# Shaping a minibinder against NusB

Target, the transcription antitermination protein NusB from a Xanthomonadales bacterium: MTAKTVTGYEARSRARRRALQALYQWRLNTRAMAEIIAEFLEEQDFSNVDSEFFSDLCNGVIDRQKDLDEQLQIHIDRPIGRLDVMERVILQIGLLELVTFPQTPARVIIDECVDLAHRFGADQGHAFINGVLDKVARTLRKSEALPGNSSAN

Starting binder, 70 residues long: MLTEEEKEELREAFRKITMVQLAILSVLHDEKLEARRRGEKERARPLEEANERVKRIMRATEKIQLELTG

Co-folded model of the target and the binder:
């Protein structure tokens, strides 16, 4: 008996917050991501969270970690391993979505990651996140207009 | 020197601490946004300061966890 997965903008926004939390746990522990995902799904209220999207984000970052870091490193002026853990994970989620979820507009992805940075990131990390992901999106999503790139609206 | 059993007990404790810290950060952020939406700068400022303090504590906890159970 499997309940229908909730989806939609808010359900996905909540999924991103959960994925960030799970990935942060994964960075700090030697546990398999599958165990962390199972724990989250069992112990937290996912009734208004897109649980499939949550799992896809967690597994996607783990599975593609090296490639994601290599692409991000092109746009970062210091070793990615020396970034704040939370900011590194946020960037990984953002790049993963830009590559593997083409139906989600780049503007939405960047805005959601900036919100994660406001919630969980270091001082002024949101500006850093925005700058890096904007550069990445201009390369990966060339056909999209990206309003708000330092346009100060 | 910690045994493997002691390390596992610490990992469980840190997992719980981390989840509480992340929940607190999310609540502080939501309350800060609500205060700003209502124009209540005097409430928003302490919430921002609290948020930054919890982030600093979380980073210290992170370092300790990695040293003890890594």
């Amino acid at each position: 008996m499997t309940a229908k997965t909730v989806t939609g903008y808010e359900a996905r926004s909540r999924a991103r917050r959960r994925a960030l939390q799970a990935l942060y746990q994964w960075r700090l522990n030697t546990r398999a991501m599958a165990e962390i995902i199972a724990e989250f799904l069992e112990e937290q209220d996912f009734s208004n969270v897109d649980s499939e999207f949550f799992s896809d984000l967690c597994n996607g970052v783990i599975d593609r970690q090296k490639d994601l870091d290599e692409q991000l490193q092109i746009h970062i002026d210091r070793p990615i391993g020396r970034l704040d853990v939370m900011e590194r994970v946020i960037l990984q989620i953002g790049l993963l979505e830009l590559v593997t979820f083409p139906q989600t507009p780049a503007r939405v992805i960047i805005d959601e990651c900036v919100d994660l940075a406001h919630r969980f990131g270091a001082d002024q990390g949101h500006a850093f996140i925005n700058g890096v992901l904007d550069k990445v999106a201009r390369t990966l999503r060339k056909s999209e207009a990206l309003p708000g790139n330092s346009s100060a609206n | 020197m910690l045994t493997e059993e002691e390390k596992e007990e610490l990992r469980e404790a840190f997992r719980k601490i981390t989840m509480v810290q992340l929940a607190i950060l999310s609540v502080l952020h939501d309350e800060k946004l609500e205060a700003r939406r209502r124009g209540e700068k005097e409430r928003a400022r302490p919430l921002e300061e609290a948020n930054e303090r919890v982030k600093r504590i979380m980073r210290a906890t992170e370092k300790i966890q990695l040293e003890l159970t890594g």

Two binder helices lie against a largely helical site. There the target offers nonpolar surface at Tyr24, Leu28, Val85, Met86 and Phe120, alongside polar and charged residues such as Gln21, Gln25, Glu39, Asp84 and Arg119. All structures and effects on binding described here come from computation, not experiment.

Each variant is made from, and compared with, the best design so far, called the incumbent. Changed residues always belong to the binder, and the partners they touch belong to the target.

## 1. Glu62→Leu

Problem: Glu62, on the binder's second helix, hydrogen-bonds to target Tyr24 and rests against Tyr24, Leu28 and Val85. What does leucine do here?

Solution: Predicted affinity falls sharply, and the starting design stays. The variant cannot be placed reliably on the target, so no contacts explain the loss. Leucine may fit poorly despite the nonpolar neighbours.

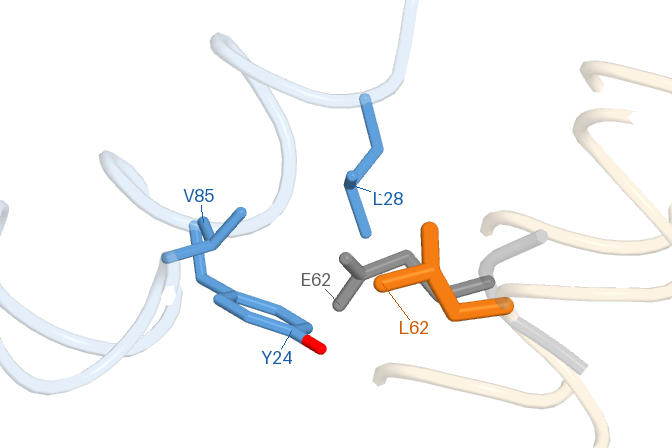
Glu62→Leu beside target Tyr24, Leu28 and Val85, with the old side chain gray, the new one orange and target residues blue. Throughout, dashed lines are the polar contacts of just the one model drawn; a bond that most other predictions lack is treated as absent in the text.

## 2. His29→Thr

Problem: His29, on the first helix, hydrogen-bonds to target Asp115 and lies against His118 and Arg119. How does threonine compare?

Solution: The variant is predicted to bind far more weakly and is dropped. Thr29 touches only Arg119, and binder Ser26 loses contact with target Phe120. Threonine is probably too short to span this patch.

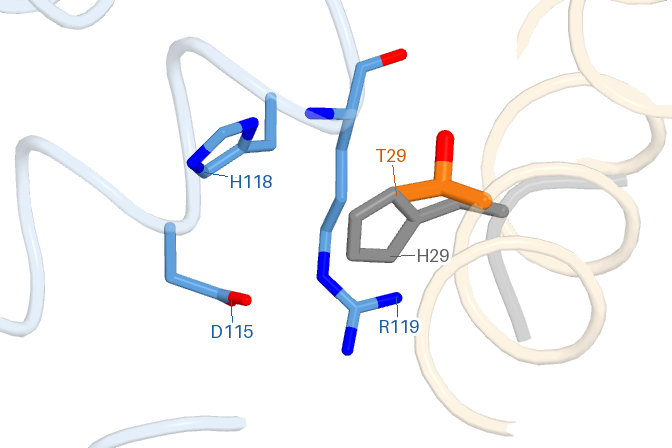
His29→Thr with target Asp115, His118 and Arg119.

## 3. Lys55→His

Problem: Lys55, on the second helix, hydrogen-bonds to the target backbone at His118 and Gly121 and touches Phe120 and Gly121. What happens with histidine?

Solution: Predicted affinity is about the same, so lysine stays. His55 lacks those hydrogen bonds but covers Phe120, Gly121 and Ala122, while binder Ser26 gains a backbone hydrogen bond with target Arg119. The gains may offset the losses.

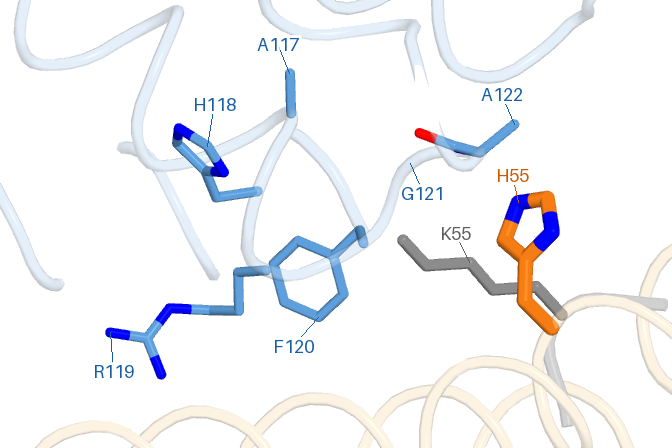
Lys55→His with the target stretch from Ala117 to Ala122.

## 4. Glu62→Trp

Problem: Glu62 still sits against target Tyr24, Leu28 and Val85, hydrogen-bonded to the tyrosine. How does tryptophan fare?

Solution: This is a much poorer predicted binder, and glutamate stays. No dependable bound arrangement emerges, though a reasonable guess is that the large ring crowds the site.

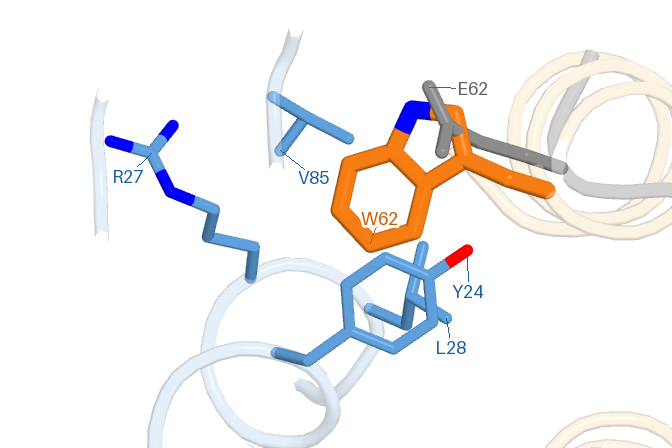
Glu62→Trp with target Tyr24, Arg27, Leu28 and Val85.

## 5. Leu22→Phe

Problem: Leu22, on the first helix, touches target Gln21 and Phe120. What follows when it becomes phenylalanine?

Solution: Predicted affinity rises, and this variant becomes the incumbent. Phe22 keeps both partners and adds Leu20, Tyr24 and Met86. The ring probably fills a nonpolar hollow more completely, outweighing the contacts that binder Met19 and Ser26 give up.

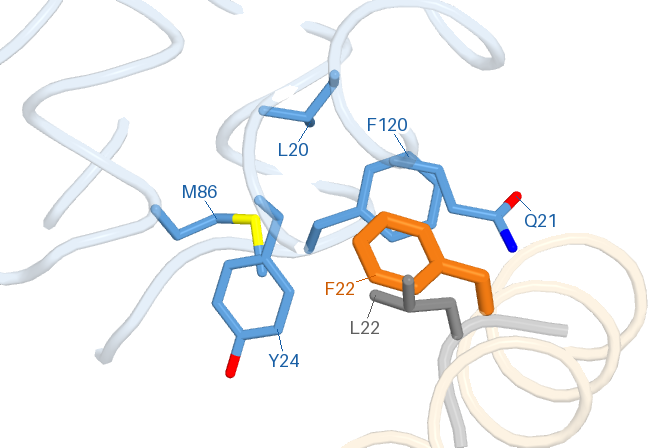
Leu22→Phe with target Leu20, Gln21, Tyr24, Met86 and Phe120.

## 6. Asn51→Gln

Problem: Asn51, on the second helix, only grazes target His118 and Arg119. What does glutamine do?

Solution: The variant is predicted to bind more tightly, and Gln51 joins Phe22 in the incumbent. It hydrogen-bonds to the backbone of both target residues. The extra methylene apparently brings the same amide group within reach.

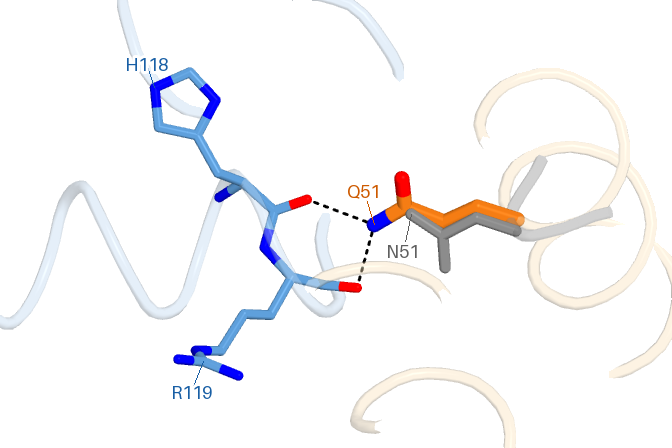
Asn51→Gln with target His118 and Arg119.

## 7. Met19→Glu

Problem: Met19, on the first helix, now makes only faint contact with target Gln21, Gln25 and Gln44. What is the effect of glutamate?

Solution: Predicted binding hardly moves, and the incumbent stands. Glu19 sits near the likewise negative target Glu43. The position may be exposed enough for water to soften that repulsion.

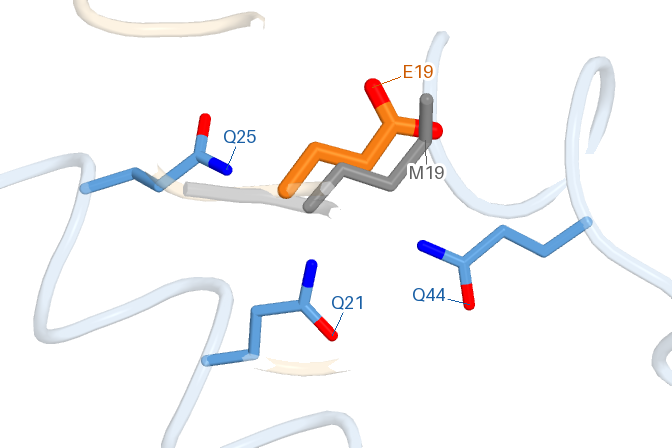
Met19→Glu with target Gln21, Gln25 and Gln44.

## 8. Thr18→Ile

Problem: Thr18, on the first helix, rests against target Tyr24. How does isoleucine compare?

Solution: The variant is expected to bind about as well, so threonine stays. Ile18 meets the same tyrosine and finds no new partner, which suggests that either branched side chain supplies the needed surface.

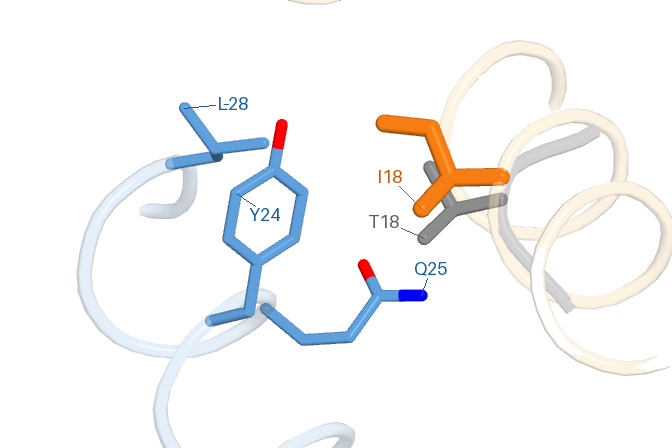
Thr18→Ile with target Tyr24, Gln25 and Leu28.

## 9. Leu25→Glu

Problem: Binder Leu25, on the first helix, lies against target Phe120. What happens with glutamate there?

Solution: Predicted affinity holds roughly level, and the change is not kept. Glu25 still touches Phe120 and forms a salt bridge with target Arg119, but among other shifts, binder Asp30 loses its own bridge to that arginine. One charge pair seems simply to replace another.

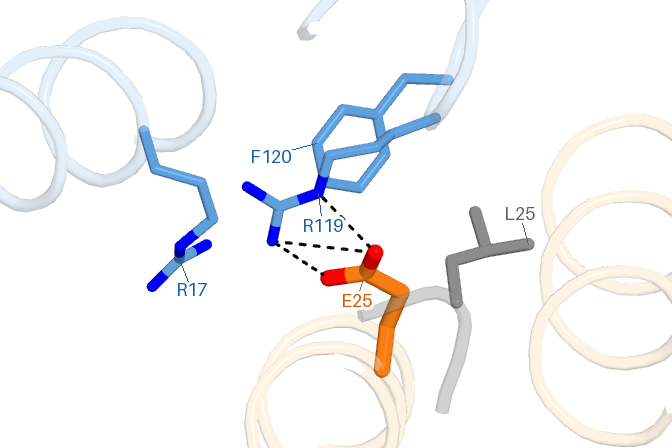
Leu25→Glu with target Arg17, Arg119 and Phe120.

## 10. Met19→His

Problem: Met19 skims target Gln21, Gln25 and Gln44. How does histidine fare among these amides?

Solution: Predicted binding is much the same, and methionine remains. His19 hydrogen-bonds to Gln21 and Gln44 and leans on the latter. Such bonds may gain little over those the same groups would make with water.

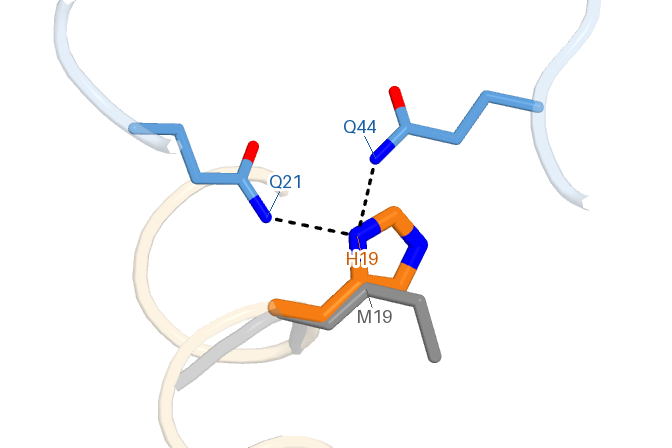
Met19→His with target Gln21 and Gln44.

## 11. Arg59→Phe

Problem: Arg59, on the second helix, forms a salt bridge with target Asp84 and hydrogen-bonds to the backbone of Phe120. What does phenylalanine do?

Solution: The variant is a comparable predicted binder and is not adopted. Phe59 lies against target Met86, Gly121 and Ala122, and binder Met58 also gains contact with Met86. Nonpolar packing plausibly makes up for the missing polar interactions.

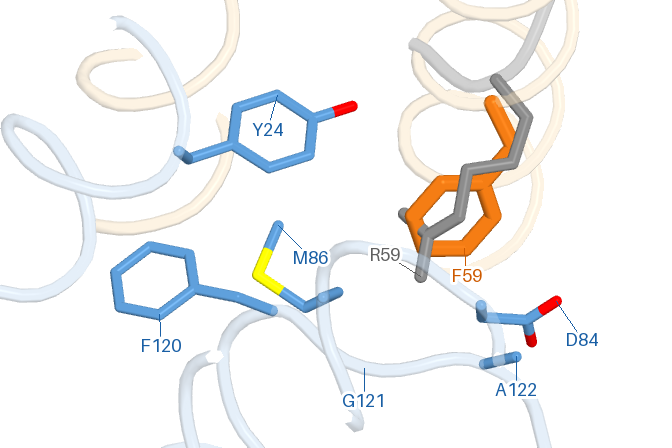
Arg59→Phe with target Asp84, Met86, Phe120, Gly121 and Ala122.

## 12. Glu62→Ile and Gln65→Met

Problem: Glu62 hydrogen-bonds to target Tyr24 and also touches Leu28 and Val85. A turn further along, Gln65 rests on Leu28 and hydrogen-bonds to its backbone. What happens with isoleucine and methionine, respectively?

Solution: The variant is predicted to bind far worse and is discarded. Ile62 touches Tyr24 and Leu28, and Met65 touches Leu28, but both hydrogen bonds vanish, and binder Thr18 and Leu66 lose their packing. The changes cannot be separated, although the result fits the earlier trouble with bulky nonpolar residues at position 62.

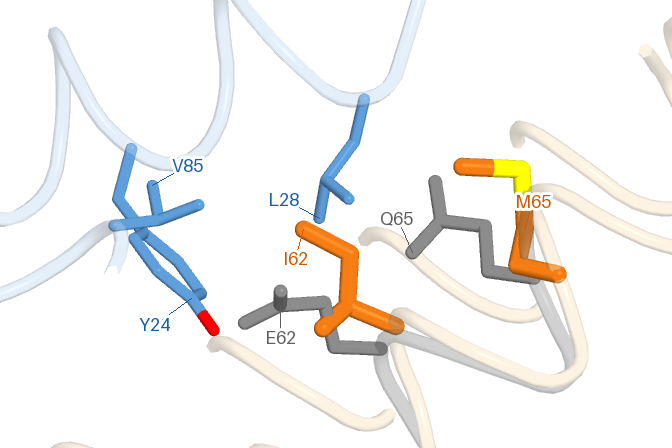
Glu62→Ile and Gln65→Met with target Tyr24, Leu28 and Val85.

## 13. Ser26→Pro

Problem: Ser26, on the first helix, now only brushes target Arg119 and Phe120. How does proline compare?

Solution: Predicted affinity falls, so serine stays. Pro26 does make contact with target Arg17 and Phe120. However, proline lacks the backbone NH that helical hydrogen bonding needs, and it probably strains the helix.

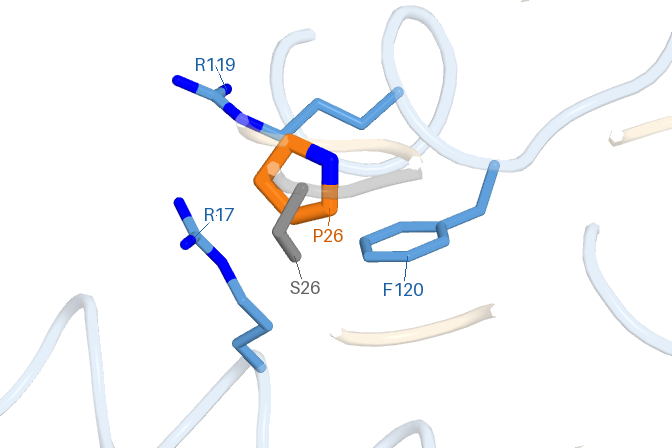
Ser26→Pro with target Arg17, Arg119 and Phe120.

## 14. Asp30→Ser and Met58→Leu

Problem: Asp30, on the first helix, forms a salt bridge with target Arg119, while Met58, on the second, touches target Tyr24. What do serine and leucine do in their places?

Solution: This is expected to be a weaker binder, and neither change is kept. Ser30 scarcely reaches Arg119, whereas Leu58 keeps Tyr24 and adds Met86. The lost salt bridge is a plausible cost, but neither change is tested alone.

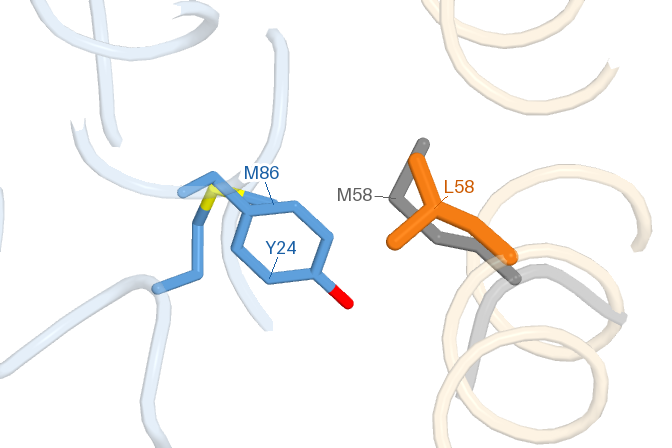
Met58→Leu with target Tyr24 and Met86.

## 15. Met19→Leu

Problem: Met19 sits loosely beside target Gln21, Gln25 and Gln44. What is the effect of leucine?

Solution: Predicted affinity is essentially unchanged, and the incumbent stands. Leu19 makes only glancing contact with those glutamines and target Phe40, so it probably buries little additional surface.

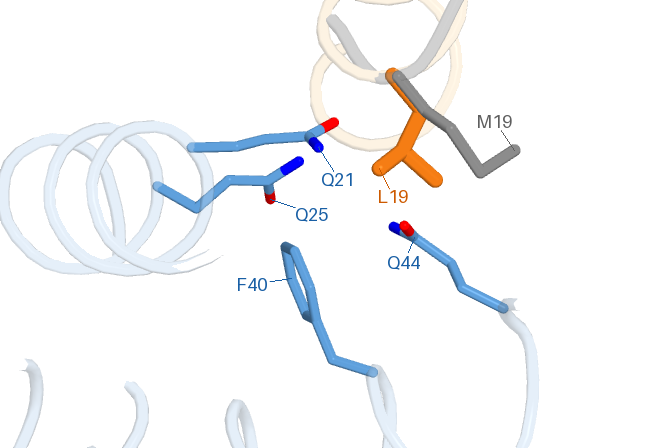
Met19→Leu with target Gln21, Gln25, Phe40 and Gln44.

## 16. Glu62→Ala and Gln65→Asn

Problem: Glu62 hydrogen-bonds to target Tyr24 and Gln65 to the backbone of Leu28, and both rest against that leucine. What happens with alanine and asparagine, respectively?

Solution: The variant is predicted to bind about equally well and is not adopted. Ala62 touches only Leu28, Asn65 grazes Leu28 and Asn29, and binder Met19 gains contact with target Phe40. Both hydrogen bonds are gone, which suggests that the earlier losses at position 62 owe more to ill-fitting bulk than to a missing bond.

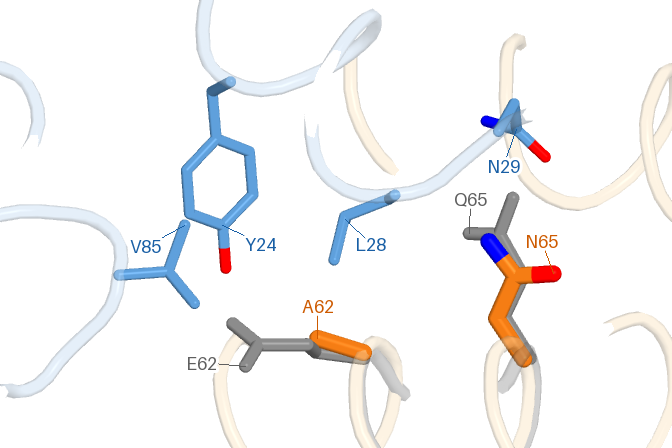
Glu62→Ala and Gln65→Asn with target Tyr24, Leu28, Asn29 and Val85.

## 17. Arg15→Tyr and Met19→Asp

Problem: Arg15, on the first helix, forms salt bridges with target Glu39 and Glu43 but lies near the positive Arg31. Met19 lightly touches target Gln21, Gln25 and Gln44. How do tyrosine and aspartate fare in their places?

Solution: The variant is a better predicted binder and becomes the incumbent. Tyr15 lies against Gln25, Arg31 and Glu39, hydrogen-bonds to Glu39 and has a backbone hydrogen bond with Gln25. Asp19 hydrogen-bonds to Gln21, and binder Glu8 and Arg11 now reach target Thr30. Replacing repulsion at Arg31 with packing may help, but the credit belongs to the pair of changes.

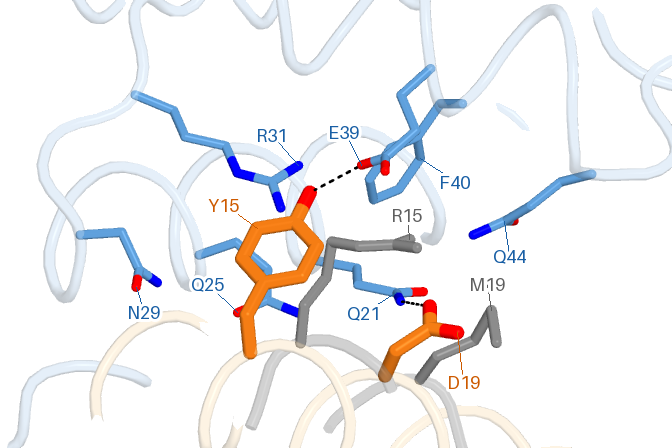
Arg15→Tyr and Met19→Asp with target Gln21, Gln25, Arg31 and Glu39.

## 18. Gln65→His

Problem: Gln65, near the end of the second helix, hydrogen-bonds to the backbone of target Leu28. What does histidine do?

Solution: The variant is predicted to bind more weakly, so glutamine stays. His65 keeps the bond and adds packing against Leu28, so the local contacts do not explain the result. Farther away, binder Glu8 loses its bond to target Thr30, and binder Tyr15 parts from target Arg31, perhaps reflecting a shift in how the binder sits.

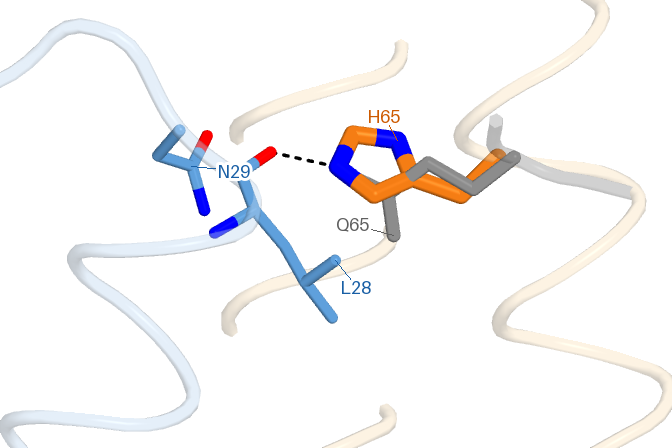
Gln65→His with target Leu28 and Asn29.

## 19. Lys55→Glu

Problem: Lys55 still hydrogen-bonds to the target backbone at His118 and Gly121 and lies against Phe120 and Gly121. How does glutamate compare?

Solution: Predicted affinity falls steeply, and lysine is retained. Glu55 loses those contacts and sits near the negative target Asp123. Since histidine is tolerated without the hydrogen bonds, the likely problem is a negative charge facing backbone carbonyls and an aspartate.

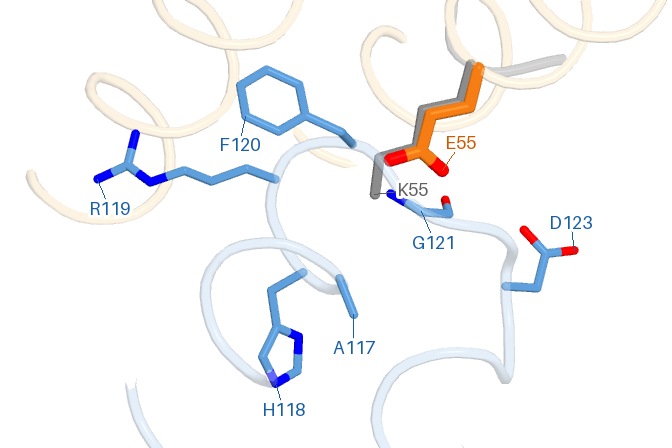
Lys55→Glu with target His118, Phe120, Gly121 and Asp123.

## The resulting design

The best design overall is variant 17, which carries Arg15→Tyr, Met19→Asp, Leu22→Phe and Asn51→Gln. It is predicted to bind far better than the starting design, and its interface is modelled with confidence.

Final sequence: MLTEEEKEELREAFYKITDVQFAILSVLHDEKLEARRRGEKERARPLEEAQERVKRIMRATEKIQLELTG

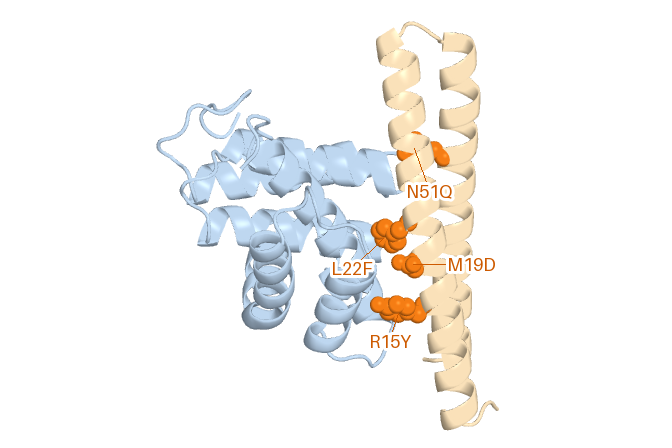
The whole final complex, with the target pale blue, the binder pale orange and the side chains that differ from the start as orange spheres.

## What does this target want from a binder?

On the first helix, the predictions favor an aromatic ring at binder position 22, set among target Tyr24, Met86 and Phe120. They also favor Tyr15 and Asp19 as a pair, facing the polar patch of target Gln21, Gln25, Arg31 and Glu39.

Along the target stretch from His118 to Gly121, they favor polar side chains with enough reach. Binder Gln51 and Lys55 hydrogen-bond to the backbone, His29 lies against His118 and Arg119, and an acid such as Asp30 pairs with that arginine. Binder positions 18, 19, 25 and 59 tolerate the single changes tried, and position 55 accepts histidine, but new contacts in these places do not by themselves raise predicted affinity.

Near target Tyr24 and Leu28, the predictions favor keeping binder Glu62 and Gln65, although the smaller alanine and asparagine together do about as well. They disfavor bulky nonpolar residues at 62, histidine at 65, a negative charge at 55, the short threonine at 29, proline within the helix at 26, and serine at 30 combined with leucine at 58.